Sequence variants of a minibinder against the B5 domain of phenylalanine-tRNA ligase

A methionine stood out on one helix of the target, its greasy side chain lying close to two arginines. The target was the B5 domain of the phenylalanine-tRNA ligase beta subunit from Chlamydia abortus, and the binder was a helical protein of 66 residues.

Target sequence: PPSPTLTLRTEMVERVLGVPLSHSQVHEELASLGFTVTPQDQGSLSVQVPAYRHDIREEIDLVEEMCRTQPWKIEKKKA

Starting binder: SSEVEVVEELFELFKKMAKKGEIANMRFVVNQLRDYSENAPDPRGRKLALTYYKIALKALKEAEAQ

Nothing was measured: the structures were predictions, and each mutation's effect was inferred from how the modelled interface scored.

That methionine, Met12, formed a nonpolar patch on the target with Val16 and Leu17, bordered by Arg9 and Arg15. Another target helix offered Ile60, Val63 and Cys67 among the charged Asp61, Glu64 and Arg68. The binder's first helix spanned both regions, while its second brought in Phe28 and Gln32. Every mutation was made in the binder, and each variant was built on and compared with the incumbent, the best design up to that point.

Changing valine 6 to glutamate gave a poorer predicted binder than the start. Val6, early in the first helix, had rested against the target's Met12, Arg15 and Val16. The variant could not be placed reliably, so its contacts were unknown, but a carboxylate probably suited this largely nonpolar spot badly, even with an arginine nearby.

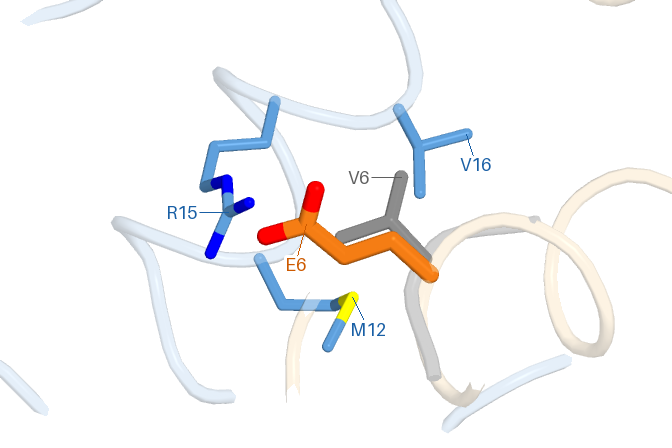
Valine 6 to glutamate, overlaid on the earlier pose, with the old side chain gray, the new one orange, and target Met12, Arg15 and Val16 blue. These views use one predicted model apiece and draw its polar contacts as dashes; the text follows the consensus of the predictions, so the two can differ.

Serine 2 to tyrosine, together with glutamine 32 to tryptophan, scored below the incumbent. Ser2 had only grazed the target's Arg15, whereas Gln32 had hydrogen-bonded to the backbone of target Val16. No dependable pose emerged. Trading that bond for a bulky indole was a plausible cost, though the two mutations were not separated.

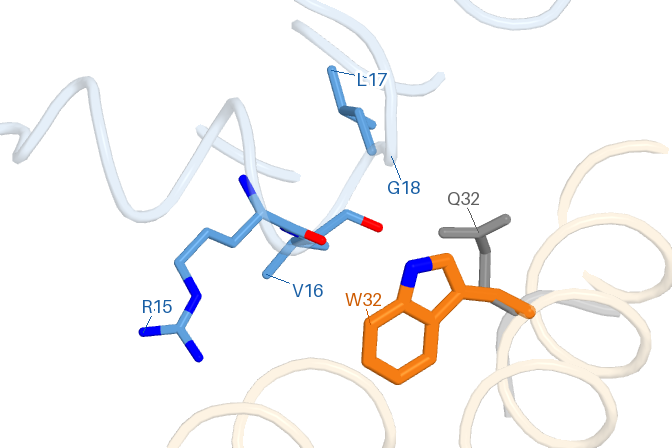
Glutamine 32 to tryptophan, overlaid on the earlier pose, beside target Arg15, Val16, Leu17 and Gly18.

With leucine 10 to phenylalanine, the design was predicted to bind worse. Leu10 had leaned from the first helix onto the target's Val16. The mutation preserved hydrophobicity yet left the docking uncertain, which suggested that a rigid ring fitted the space less well than leucine did.

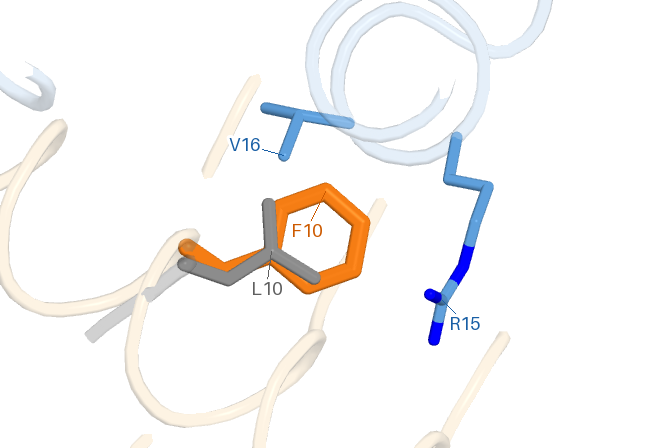
Leucine 10 to phenylalanine, near target Arg15 and Val16.

A variant pairing serine 1 to tryptophan with tyrosine 36 to aspartate was inferior by the score. Both original residues lay by the target's Arg15, Ser1 bonding to it through the backbone and Tyr36 brushing it from the second helix. An aspartate might in principle have paired with that arginine, but there was no trustworthy model to show this or to assign the loss.

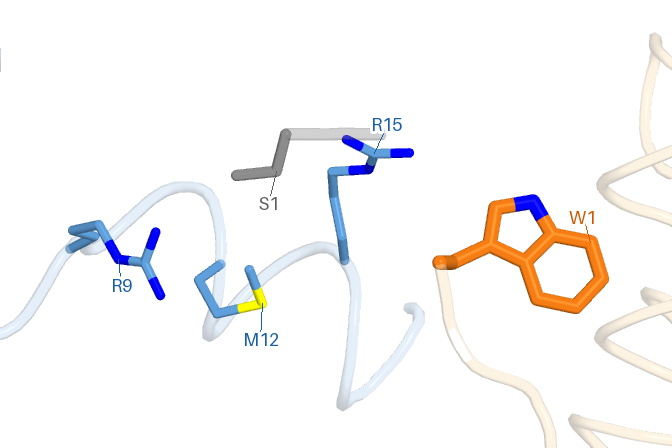
Serine 1 to tryptophan, overlaid on the earlier pose, with target Arg9, Met12 and Arg15.

Mutating lysine 16 to methionine was expected to reduce affinity, so the start remained the incumbent. Lys16, on the first helix, had lain against the target's Ile60 and Glu64 and formed a salt bridge with its Asp61. Methionine kept a long, flexible chain but lacked a strongly polar tip, perhaps a drawback on this acidic edge. Its placement was too uncertain to confirm that.

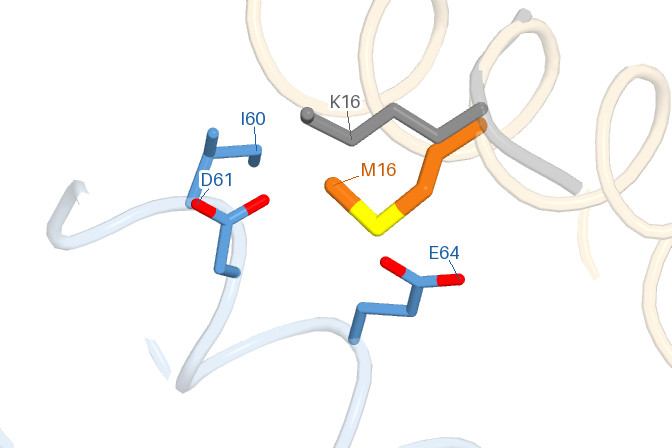
Lysine 16 to methionine, overlaid on the earlier pose, facing target Ile60, Asp61 and Glu64.

Glutamate 9 to phenylalanine, combined with lysine 16 to arginine, scored far above the start and became the incumbent. Glu9 had touched only Met12 on the target, while the ring reached Met12, Val16, Glu59, Ile60 and Val63, bridging the two regions. Arg16 kept the contact with target Ile60 and the bridge to Asp61, and the binder's Leu13 exchanged target Cys67 for Ile60. Removing a charge from nonpolar surroundings could have helped, but the gain belonged to the pair.

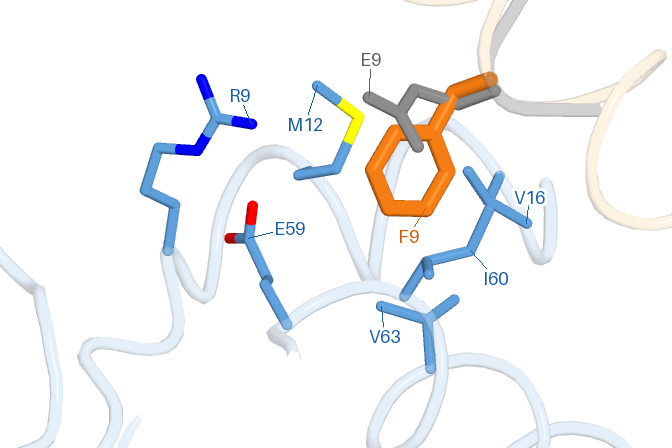
Glutamate 9 to phenylalanine, among target Met12, Val16, Glu59, Ile60 and Val63.

Glutamate 5 to tryptophan and phenylalanine 28 to serine together made a far poorer predicted binder. Trp5 lay on the target's Met12 and Arg15 but forfeited the salt bridge to Arg9. On the second helix, Phe28 had covered target Leu17 and Lys73, whereas the small serine met only Trp72. The binder shifted as a whole, as though it had lost an anchor at one or both sites.

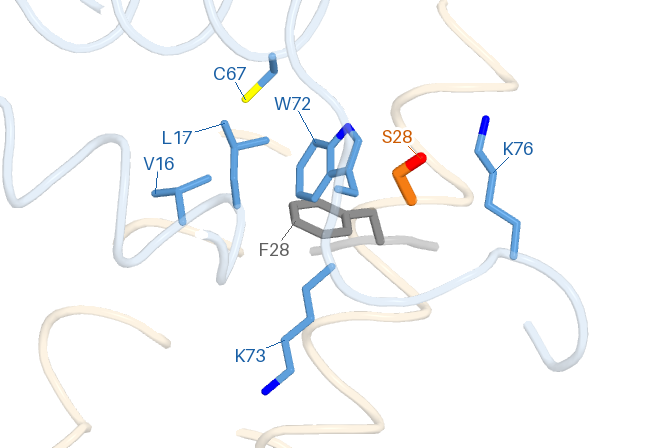
Phenylalanine 28 to serine, with target Leu17, Cys67, Trp72 and Lys73.

The variant carrying glutamate 5 to arginine and leucine 13 to phenylalanine was predicted to bind much worse, and it found no convincing pose. Arginine put a positive charge where Glu5 had paired with the target's Arg9. Phenylalanine enlarged a mid-helix residue already seated against target Ile60 and Glu64. Repulsion, crowding or both could have been responsible.

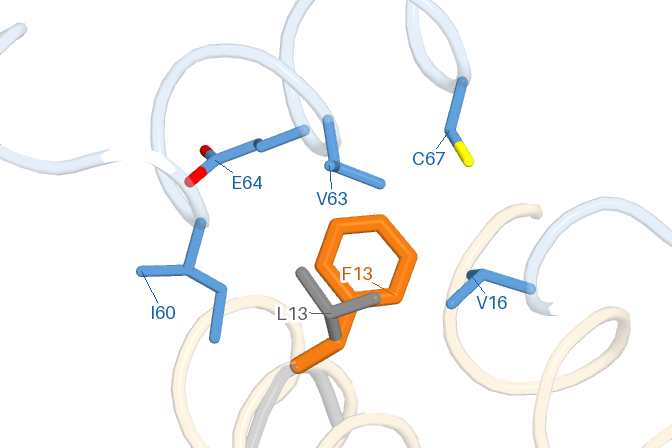
Leucine 13 to phenylalanine, opposite target Ile60, Val63, Glu64 and Cys67.

Serine 2 to tyrosine, this time with glutamate 22 to asparagine, scored below the incumbent. Tyr2 spread over the target's Glu11, Met12 and Arg15 and hydrogen-bonded to the Met12 backbone. In the binder's connecting loop, Asn22 removed a negative charge near target Glu64 and scarcely reached Arg68. Both changes looked harmless or helpful, so the contacts did not explain the decline.

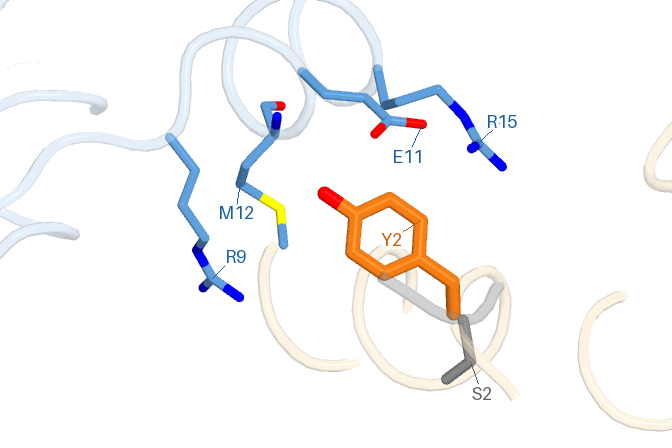
Serine 2 to tyrosine, alongside target Arg9, Glu11, Met12 and Arg15.

Glutamine 32 to arginine left the score about level and was not kept. The arginine retained the hydrogen bond to the target's Val16 backbone, added another to that of Arg15, and lay along Leu17 and Gly18. The cost of ordering and desolvating a long charged side chain may have offset those additions.

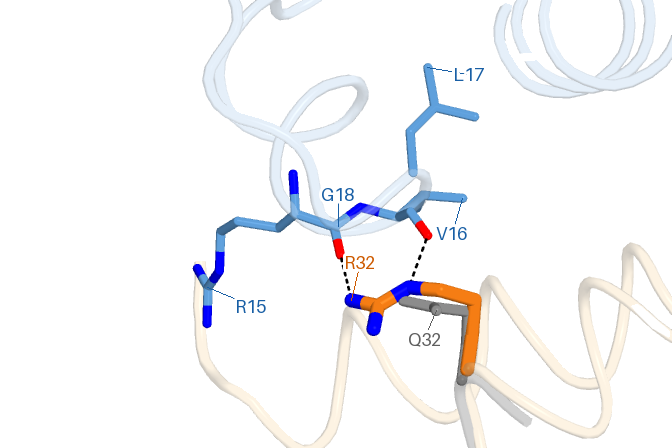
Glutamine 32 to arginine, by target Arg15, Val16, Leu17 and Gly18.

Phenylalanine 9 to glutamine was predicted to bind about as well as the incumbent, which stayed in place. Gln9 held only Met12 and Ile60 of the ring's target partners, but the binder's Val6 regained target Val16 and its Arg16 gained a salt bridge to Glu64. The aromatic ring therefore seemed dispensable, and the earlier gain more likely came from neutralizing position 9, from Arg16, or from both.

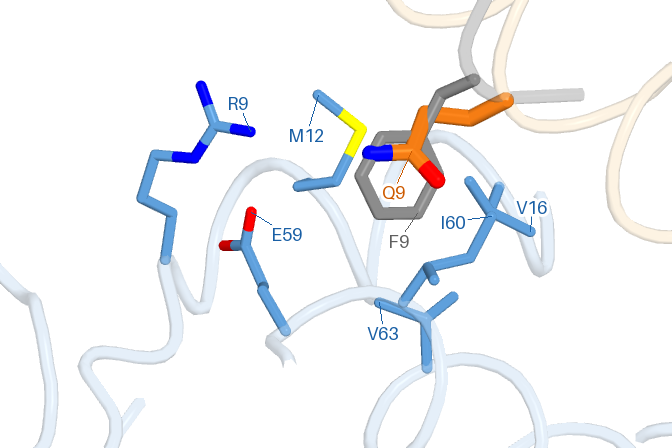
Phenylalanine 9 to glutamine, among target Met12, Val16, Glu59, Ile60 and Val63.

Glutamate 3 to aspartate with methionine 17 to phenylalanine produced a better predicted binder, and both were carried forward. Glu3 had hardly met the target's Arg15, but the shorter aspartate formed a salt bridge with it. Farther along the same helix, Phe17 kept methionine's contact with target Cys67 and extended to Glu64, which the binder's Arg16 now also touched and paired with. Either end of the helix could have supplied the benefit.

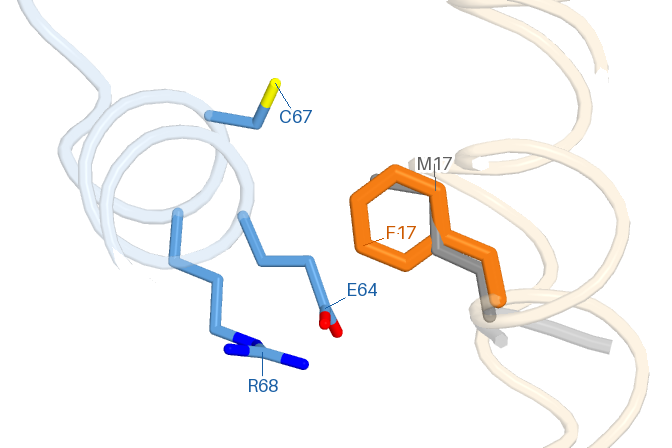
Methionine 17 to phenylalanine, against target Glu64, Cys67 and Arg68.

Arginine 16 to aspartate plus lysine 20 to tyrosine scored roughly even with the new incumbent and was not adopted. The salt bridges from both positions disappeared, Asp16 sat near the like charges of target Asp61 and Glu64, and Tyr20 found no lasting partner. These contacts gave no reason for the tie, which cautioned against treating those bridges as essential.

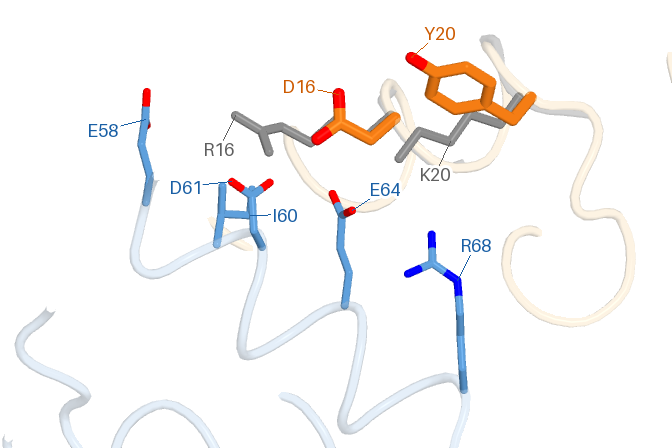
Arginine 16 to aspartate and lysine 20 to tyrosine, with target Ile60, Asp61, Glu64 and Arg68.

Serine 1 to valine and phenylalanine 17 to tryptophan were together expected to reduce affinity sharply. Val1 preserved the backbone bond to the target's Arg15 and added contact with Glu11 and Met12. Trp17 still touched target Cys67 but left Glu64, while the binder's Arg16 stopped packing against Glu64 and its Glu22 lost a salt bridge to Arg68. An oversized indole may have disturbed that neighborhood, although the valine could not be cleared of blame.

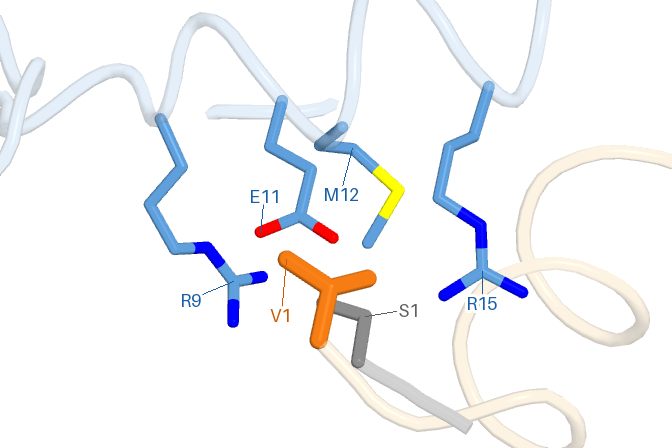
Serine 1 to valine, near target Arg9, Glu11, Met12 and Arg15.

Phenylalanine 9 to valine, made alone, was superior by the score and gave the next incumbent. Valine kept the target's Met12, Val16 and Ile60 within reach and let go of Val63. Hydrogen bonds from the binder's Asn25 and Gln32 to target Lys73 and Lys76 also vanished, so added contact was not the explanation. A compact nonpolar side chain perhaps let the helix settle more comfortably across the two regions.

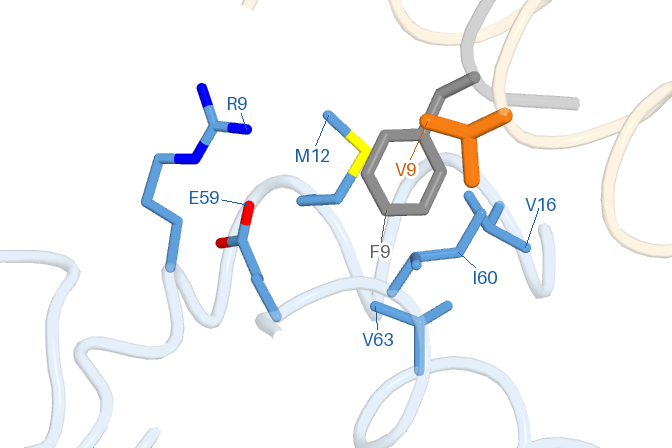
Phenylalanine 9 to valine, among target Met12, Val16, Ile60 and Val63.

With glutamate 5 to tyrosine and glutamate 22 to glutamine, the design was predicted to bind worse. Tyr5 lay against the target's Arg9 and Met12, replacing the Arg9 salt bridge with a hydrogen bond. Gln22 only skimmed target Arg68, with which the glutamate had paired. The binder's Val6 and Val9 also slipped off Met12 and Ile60, respectively. Neutral groups were apparently a poor substitute for at least one of the acids.

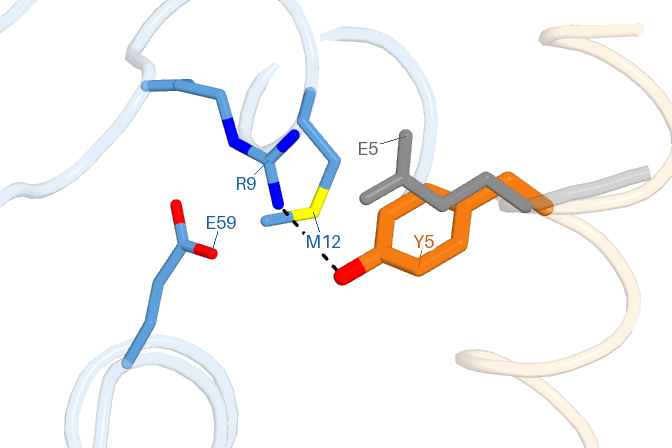
Glutamate 5 to tyrosine, beside target Arg9, Met12 and Glu59.

Valine 9 to leucine, coupled with arginine 16 to phenylalanine, scored far below the incumbent. Leu9 touched the target's Met12 and Ile60 but no longer Val16. Phe16 stayed against target Ile60 and Glu64 without the salt bridges, and the binder's Glu12 parted from Ile60. Since position 9 had accepted larger residues, suspicion fell on a nonpolar ring beside the target's acids, echoing the methionine at 16, though neither mutation was tested alone.

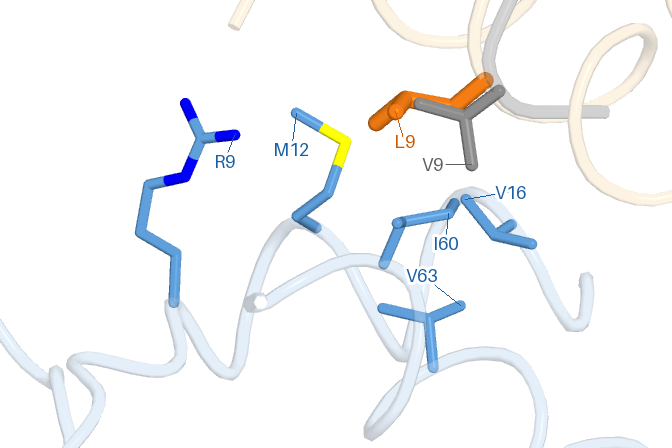
Valine 9 to leucine, with target Met12, Val16, Ile60 and Val63.

The best design overall was a far better predicted binder than the start, with a confidently modelled interface. Its net mutations were glutamate 3 to aspartate, glutamate 9 to valine, lysine 16 to arginine and methionine 17 to phenylalanine.

Final binder: SSDVEVVEVLFELFKRFAKKGEIANMRFVVNQLRDYSENAPDPRGRKLALTYYKIALKALKEAEAQ

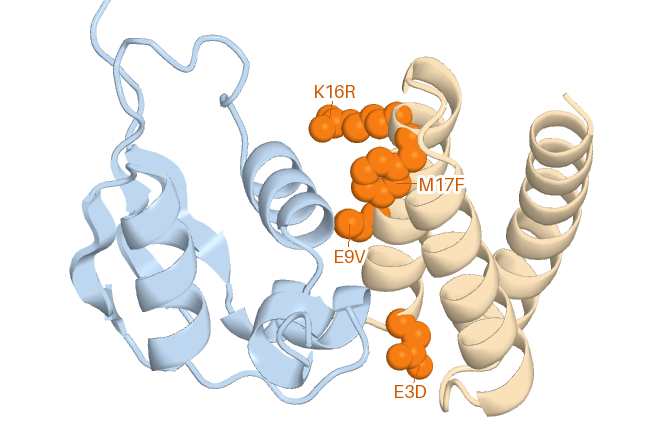
The final complex, with the target pale blue, the binder pale orange, and side chains that differ from the start as orange spheres.

For this target, the predictions favored a stripe of modest aliphatic side chains on the binder's first helix: Val6, Val9 and Leu10 over the surface formed by target Met12, Val16 and Ile60, followed by Leu13 against Glu64. Phenylalanines suited binder position 17, by target Cys67, and position 28, by Leu17 and Trp72. Around this core, acids at binder positions 3, 5 and 22 met the target's Arg15, Arg9 and Arg68, though the evidence for these acids and both rings came from paired mutations. Position 32 accepted glutamine or arginine as a donor to the target backbone, and position 16 did best with a charged side chain, not necessarily a positive one.

The predictions disfavored an acid at binder position 6, a phenylalanine at 10 and a nonpolar residue at 16. With less certainty, because the mutations came in pairs, they also argued against a ring at 13, tyrosine at 2, tryptophan at 17 or 32, serine at 28, and giving up the acids at 5 and 22.